# An Antibody Fv Against an FHA Domain

The starting design was an antibody Fv that lay across the strands and neighbouring loops of an FHA domain protein from Streptosporangiales. All structures and binding outcomes described here were computed rather than measured.

Target: MNEVGRGGARWRAIVGADPAYYQYMVDQGMLDPERIVFPVGLRRRGVPLEGERVRVGRGNRARGLVPEIDLGGTGGDPAVSQIHAVLLARPGGTWVLIDPGSTNGTTINGTADPIGRDVAVPLNDGDRIYLGAWTVIILQKGWSR

Starting design: VH: QVQLVQSGAEVKKPGSSVKVSCKASGYNVDFHAIHWVRQAPGQGLEWMGWILIGYGYKQYNEKFKGRVTITADKSTSTAYMELSSLRSEDTAVYYCARNNRALDYWGQGTTVTVSS VL: DIQMTQSPSSLSASVGDRVTITCKASQNINKYLAWYQQKPGKAPKSLISSATRLQSGVPSRFSGSGSGTDFTLTISSLQPEDFATYFCQQDSSSSRTFGQGTKVEIK

Co-folded model of the target and the binder:
């Protein structure tokens, strides 16, 4: 129940663009910087993690697919899949990350290897999820009281 | 000790359904999907779909959508695959396998024979 | 669906030989490729994940390489227990696809 953990921590995702990750992707030959330009001036935004499932992706407007963390549209990350990652709530109010089959993969905390597909990875406060050409999602455990 | 134990062999008539079980033990089912893969006699491997038992989160191979139903019983750590409207070409060994970057543990397989 | 094409479909080799099996994806799958070994009457056994990661308990004579679309499984010194059929598998998309298999026969 979403309300059961009122006295516990609330979580949110801080979504932004990471220039070091972008440069890494360029250096690895994974994207062409003349075709995919880093979005200078893009501001971070916070998205509360609510419910049991939070989808992350660029969506599909024609099919009415709008992820809870929407990385599509104008200014979106073109290297992000329609549903790139999914966050699932655990009974203790913590979250796990799943990459259900993104085209370009998902990494955590600067590791070079992508996370396994269909493996639920537990998330901690401050974890950094990297996806697409430049997107970072920073997990933030909020204040309770 | 990760272990996947499947239900026994089945002989079915065309048009009927089969439900294969896969009981998982030795790991936390909240963290690794169970995949269903089949292999017809003398043929390669064909992926059917997967489920995260702890969450009921699942996906299907589009080729089987409408005929395959993948479910789970969290309390017994058991995944199920049901294939309906059976045809002779559905004769195969059906495997469940745990995903951990690869399908690292496999069940023993369940032979399903569809004959008239 | 992403198509996976293995080469060769079969080969014969002697104990001690270096064996190379290739797998080509129809589109970029990054490092999302696994290799499996299957012996007659048995379930497949994972060898390699993430293109290059050797699975626990797999002898070091097995190695994987490649990224993008072209991948290779190498057995540096073939042993009698290595005769089997080998499959690659992509897990880049929400759908999974296996290669058609490579049968390795030992003389």
């Amino acid at each position: 129940m979403n309300e059961v953990g009122r006295g516990g921590a609330r979580w949110r995702a801080i979504v932004g663009a990471d220039p070091a990750y972008y440069q890494y992707m360029v250096d690895q030959g994974m994207l062409d910087p003349e075709r995919i330009v880093f979005p200078v001036g893009l501001r971070r935004r916070g998205v509360p993690l609510e419910g049991e499932r939070v989808r992350v992706g660029r969506g599909n407007r024609a099919r009415g697919l709008v992820p809870e963390i929407d990385l599509g549209g104008t200014g979106g990350d073109p290297a992000v899949s329609q549903i790139h990652a999914v966050l699932l709530a655990r009974p203790g109010g913590t979250w796990v990350l799943i990459d259900p089959g993104s085209t370009n993969g998902t990494t955590i905390n600067g590791t070079a290897d992508p996370i396994g597909r269909d493996v639920a990875v537990p998330l901690n406060d401050g974890d950094r999820i990297y996806l697409g050409a430049w997107t970072v999602i920073i997990l933030q455990k909020g204040w309770s009281r | 000790q990760v272990q996947l134990v499947q239900s026994g062999a089945e002989v079915k008539k065309p048009g009927s359904s089969v439900k294969v079980s896969c009981k998982a033990s030795g790991y936390n089912v909240d963290f690794h999907a169970i995949h269903w893969v089949r292999q017809a006699p003398g043929q390669g491997l064909e992926w059917m779909g997967w489920i995260l038992i702890g969450y009921g989160y699942k996906q299907y191979n589009e080729k089987f959508k409408g005929r395959v139903t993948i479910t789970a019983d969290k309390s017994t750590s058991t995944a199920y695959m049901e294939l309906s409207s059976l045809r002779s070409e559905d004769t195969a060994v059906y495997y469940c396998a745990r995903n951990n970057r690869a399908l690292d543990y496999w069940g023993q397989g369940t032979t399903v024979t569809v004959s008239s | 669906d992403i198509q996976m094409t293995q080469s060769p479909s079969s080969l014969s080799a002697s104990v001690g030989d270096r064996v190379t099996i290739t797998c080509k994806a129809s589109q970029n799958i990054n490092k999302y490729l696994a290799w499996y070994q299957q012996k007659p009457g048995k379930a497949p056994k994972s060898l390699i994940s993430s293109a290059t990661r050797l699975q626990s308990g797999v002898p070091s004579r097995f190695s994987g390489s490649g990224s993008g679309t072209d991948f290779t499984l190498t057995i540096s010194s073939l042993q009698p227990e290595d005769f089997a059929t080998y499959f690659c598998q992509q897990d880049s998309s929400s759908s999974r696809t296996f290669g058609q298999g490579t049968k390795v026969e030992i003389k």

Numbering runs sequentially along each chain. Binder residues carry the prefix VH or VL, and the rest belong to the target.

CDR-H2 rested on the target's strands, with VH L52 against I98, VH Y55 against L88 and V96, and VH Y57 against R53. VH A33, VH H35, VH W50 and VL R96 surrounded the loop residue D118, while VL Y32 held its neighbour R117. Each round mutated the best design so far, called the parent.

## The strand face and the loops beside it

Round 1 combined VH Y55→W, VL S93→T and VL R96→L, and the variant was predicted to bind far less strongly than the parent. No reliable pose emerged. Leucine could not replace the salt bridge from VL R96 to D118, and tryptophan may have been too bulky against L88 and V96. VL S93 had only grazed the target.

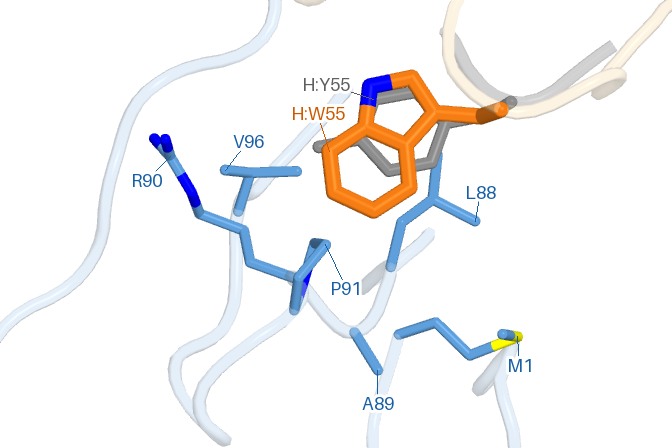
VH Y55→W near target L88, R90 and V96, with the old side chain gray, the new one orange and target residues blue. Only one of the repeated predictions is pictured each time, with dashes for its possible hydrogen bonds; the text goes by what most predictions agree on, which may be fewer bonds.

In round 2, grafting VH L52→F, VH Y57→Q and VL Y32→W onto the parent loosened its predicted grip. The variant could not be placed with confidence. All the original side chains had packed against the target, on I98, R53 and the P114/R117 pair respectively. Tryptophan also lacked the hydroxyl with which VL Y32 probably hydrogen-bonded to R117.

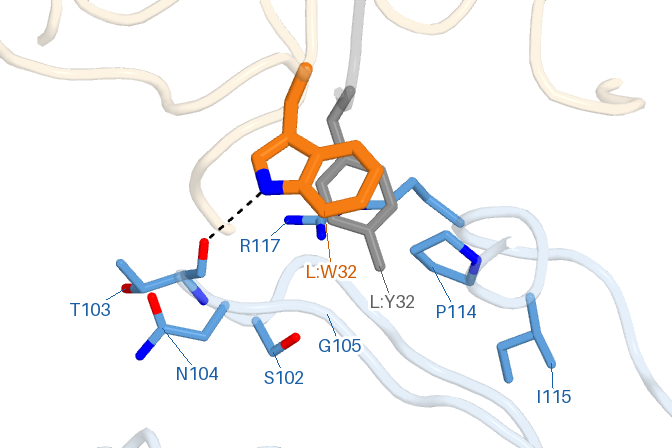
VL Y32→W near target T103, N104, P114 and R117.

In round 3, VH F31→L, VL S92→K and VL R96→H weakened predicted binding. VH L31 kept the backbone bond to A120 but no longer reached V96, and VL K92 added a hydrogen bond to the T103 backbone. VL H96 offered D118 a hydrogen bond in place of a salt bridge, plausibly a poor exchange beside a carboxylate. The bridge from VH D30 to R90 also disappeared.

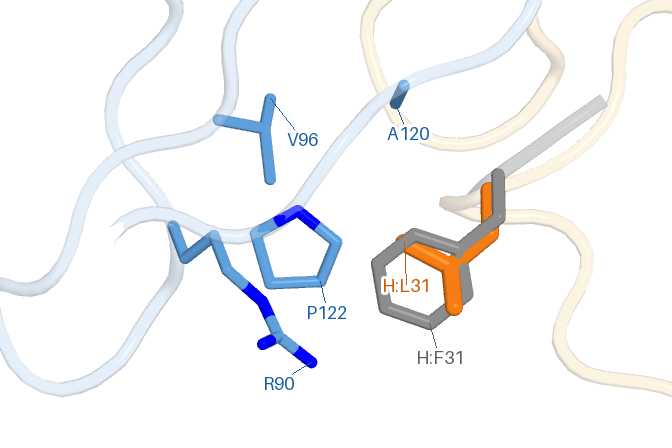
VH F31→L near target V96, A120 and P122.

## CDR-H1 and CDR-L3 at the flanks

Round 4 tried VH F31→E, VH N100→G and VL S94→R, and modelled binding rose. VH E31 gave up the phenylalanine's packing but kept the backbone bond to A120, while VH G100, like the asparagine, made little contact. VL R94 laid its long side chain against I83 and P100, and the backbone bond to G101 passed to VL S93.

VH Y55 now also reached R90, and VH Y57 reached L88. This broader packing may have outweighed the loss of salt bridges to R90 and D113. The variant became the parent.

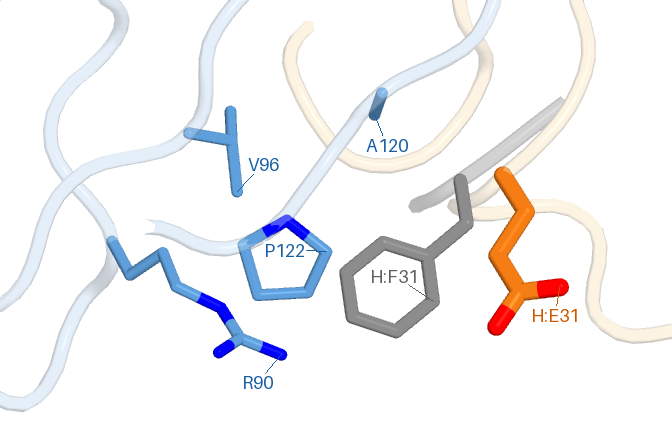
VH F31→E near target R90, V96, A120 and P122.

In round 5, VH D30→E, VL N30→H and VL S92→R seemed to diminish predicted affinity sharply. The model found no dependable pose. VH D30 and VL N30 had been marginal to the interface, and VL S92 had bonded to T103 through its backbone. Arginine may have crowded that close approach, but the old contacts did not readily explain so large a loss.

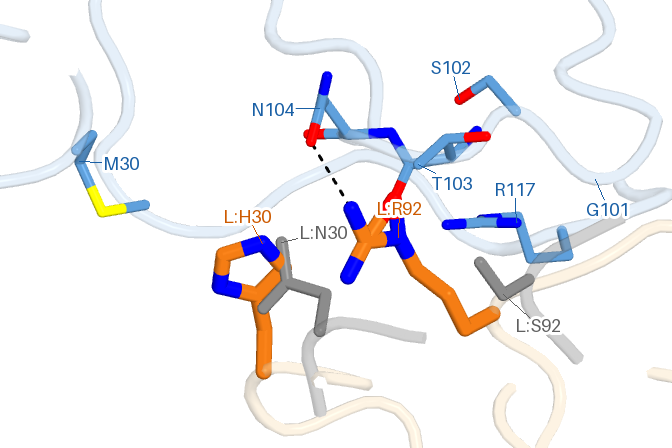
VL S92→R and VL N30→H near target G101, T103 and N104.

Round 6 introduced VH E31→D, VH Y55→K and VL D91→Y, which appeared to leave computed affinity much lower. The binding geometry became uncertain. Lysine replaced a ring that had covered L88, R90 and V96, and may have brought positive charge too near R90. VL D91 had sat close to the like-charged D118, but any relief from removing its charge did not rescue the combination.

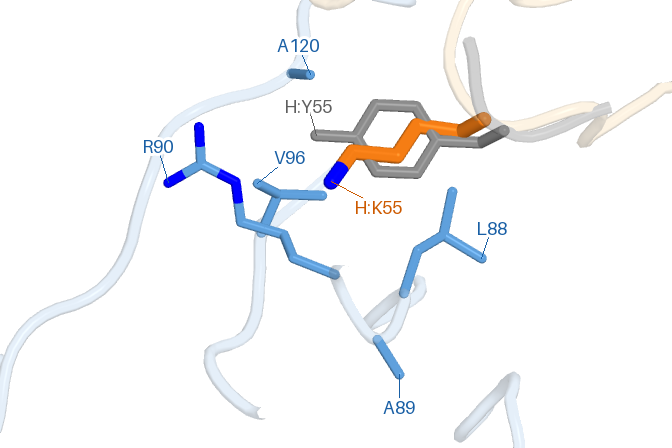
VH Y55→K, laid onto the parent's pose, near target L88, R90 and V96.

## CDR-H3 and the surroundings of D118

The round 7 variant carried VH L52→I, VH N99→A and VH R101→N, and was predicted to bind far more strongly than the parent. VH I52 packed on I98 as leucine had. VH A99 exchanged hydrogen bonds to D118 and the R117 backbone for simple packing on D118, and neither residue at VH 101 made a steady contact. VH Y55 gained a hydrogen bond to R90.

A smaller residue at VH 99 may have let the target loop settle more comfortably, although the contacts did not account for the size of the gain. All three mutations were carried forward.

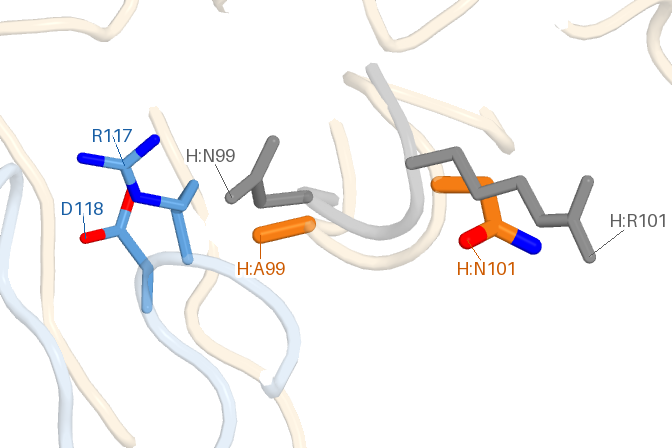
VH N99→A and VH R101→N near target R117 and D118.

In round 8, adding VH Y57→G, VH G100→D and VL R96→Q greatly loosened the modelled grip. No pose was convincing. Glycine removed the ring that had spanned R53, V86 and L88. Neutral glutamine displaced an arginine that had both paired with D118 and bonded to the P100 backbone. The new aspartate probably added negative charge in the vicinity of D118.

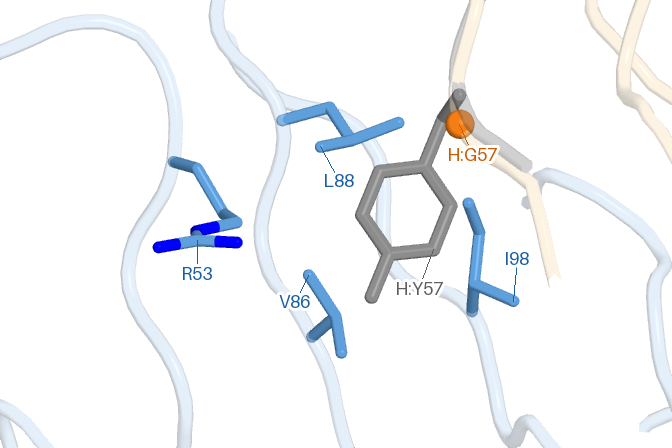
VH Y57→G, laid onto the parent's pose, near target R53, V86 and L88.

In round 9, VH W50→H, VL D91→Q and VL R94→L weakened predicted binding considerably. VH H50 scarcely reached D118, whereas tryptophan had packed on both it and P100. VL L94 kept P100 but lost I83, and VL Q91 preserved the backbone bond to R117. VL K31 gained packing on P114, while VL N30 lost a bond to T103. The shorter side chains at VH 50 and VL 94 seemed to leave the surface underfilled.

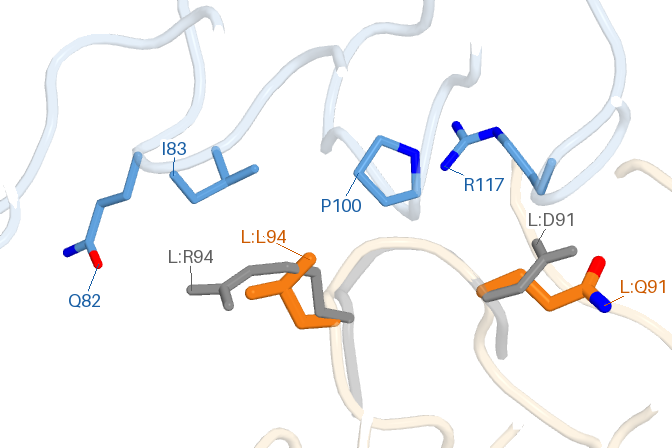
VL R94→L and VL D91→Q near target I83, P100 and R117.

Round 10 tried VH D30→N, VH A33→G and VL S95→T, and binding rose in the model. VH G33 retained the backbone bond to D118 without the alanine's packing. VH N30 still only brushed A120, VL T95 had no steady contact, and VL R94 slipped off P100. With no new contact formed, the reason for the gain was unclear. This variant became the parent.

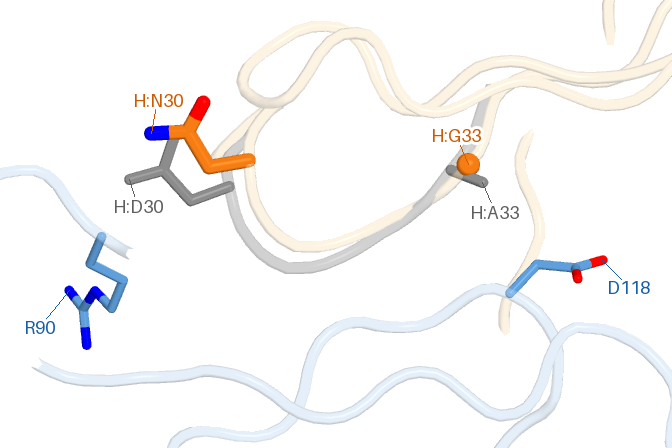
VH A33→G and VH D30→N near target R90 and D118.

In round 11, VH E31→D, VH K58→P and VH A99→Q seemed to reduce expected affinity steeply. The complex had no well-defined pose. Glutamine put bulk back where alanine had fitted against D118. VH K58 had made no steady contact, but proline could have distorted CDR-H2. Aspartate could in principle have kept the backbone bond from VH 31 to A120, so its role was uncertain.

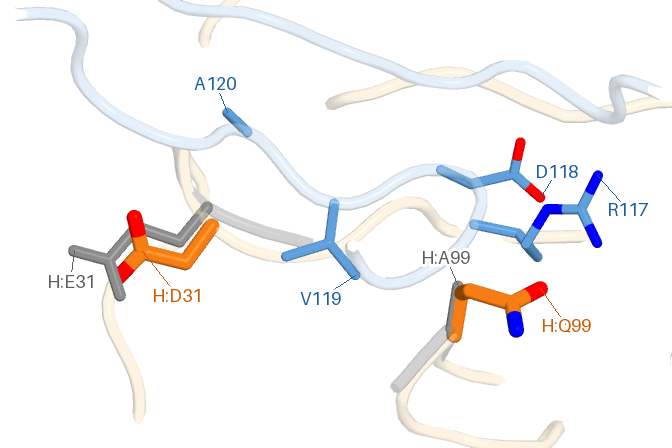
VH E31→D and VH A99→Q, laid onto the parent's pose, near target R117, D118 and A120.

## The loops bearing T103 and R117

Round 12 brought VL N28→D, VL Y32→F and VL R96→S, which appeared to leave predicted affinity far lower. Again there was no trustworthy pose. VL N28 had merely skimmed T103. Phenylalanine kept the ring that had lain on T103, N104, G105 and R117, whereas serine had neither the reach nor the charge to pair with D118, making it the likelier culprit.

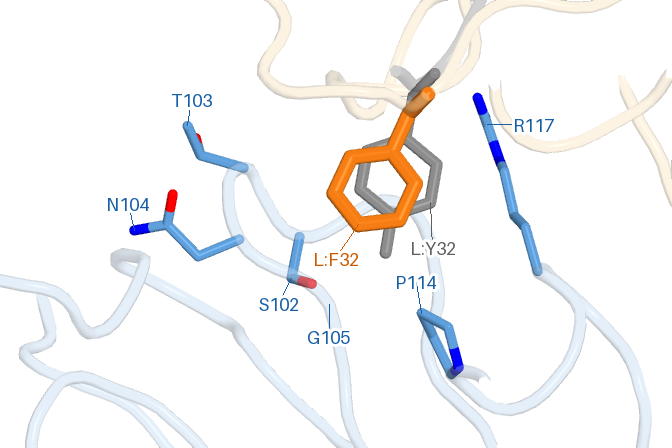
VL Y32→F near target T103, N104, G105 and R117.

The round 13 variant, with VH Q59→W, VL Y32→Q and VL S93→L, was computed to bind much less strongly than the parent. VH W59 gained packing on I83, and VL L93 kept the backbone bond to G101. VL Q32 hydrogen-bonded to R117 and the T103 backbone but lost the ring's packing from T103 to G105.

VL D91 formed a salt bridge with R117, and VL S92 traded its backbone bonds to T103 for a side-chain bond. The new polar contacts apparently could not replace a flat aromatic surface and close backbone pairing.

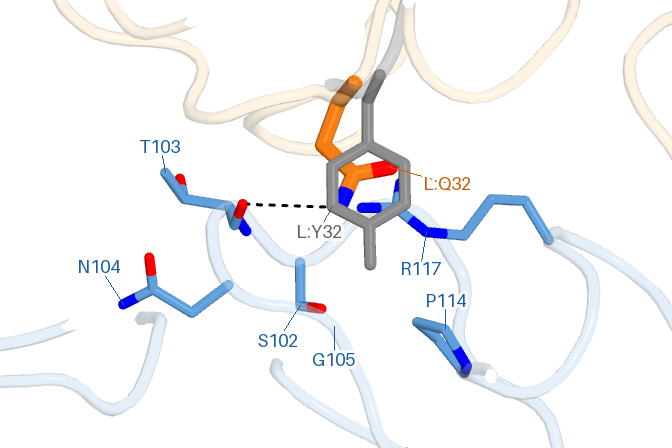
VL Y32→Q near target T103, N104, G105 and R117.

In round 14, grafting VH G33→Y, VH H35→Y and VL R96→K onto the parent severely loosened its predicted grip. The variant found no settled pose. Each mutation altered a partner of D118. The tyrosines probably crowded the space where VH G33 and VH H35 had hydrogen-bonded to it. Lysine kept the positive charge, but lacked the guanidinium group suited to engaging D118 and the P100 backbone together.

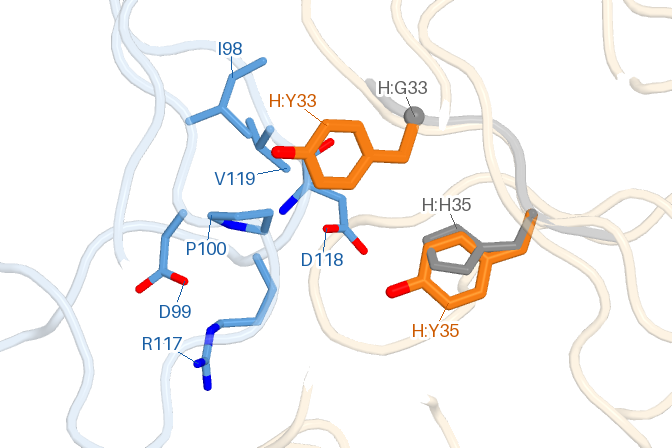
VH G33→Y and VH H35→Y, laid onto the parent's pose, near target P100, R117 and D118.

## The assembled interface

The best design was the round 10 variant, which also carried the mutations of rounds 4 and 7. It was predicted to bind far better than the starting design, with a confidently modelled interface that included a framework salt bridge from VH E62 to R63 and a hydrogen bond from VL R94 to Q82.

Final design: VH: QVQLVQSGAEVKKPGSSVKVSCKASGYNVNEHGIHWVRQAPGQGLEWMGWIIIGYGYKQYNEKFKGRVTITADKSTSTAYMELSSLRSEDTAVYYCARAGNALDYWGQGTTVTVSS VL: DIQMTQSPSSLSASVGDRVTITCKASQNINKYLAWYQQKPGKAPKSLISSATRLQSGVPSRFSGSGSGTDFTLTISSLQPEDFATYFCQQDSSRTRTFGQGTKVEIK

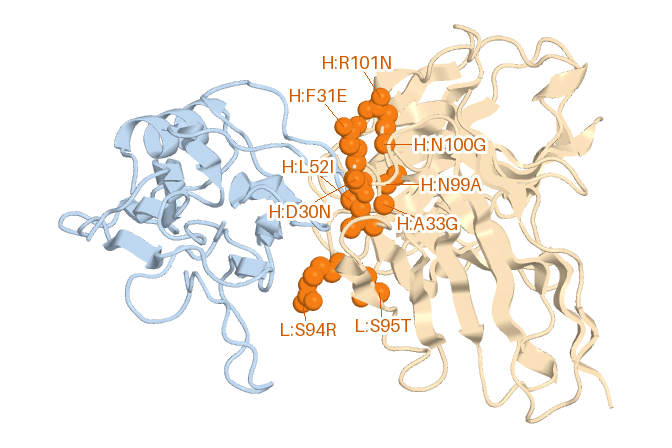
The whole final complex, with the target pale blue, the binder pale orange and side chains that differ from the start as orange spheres.

Because mutations always came in groups, the preferences at single positions remained inferences. The predictions favored a close-fitting site for D118, built from arginine at VL 96, histidine at VH 35, tryptophan at VH 50 and small residues at VH 33 and VH 99. On the strands, they favored tyrosines at VH 55 and VH 57, with isoleucine at VH 52 against I98. On the loops, they favored tyrosine at VL 32, the long arginine at VL 94, and backbone bonds from VH 31 and VL 91–93.

The changes to avoid were replacing VL R96, adding bulk beside D118 and exchanging the interface aromatics, even for residues that offered new hydrogen bonds. Peripheral salt bridges to R90 and D113 appeared dispensable.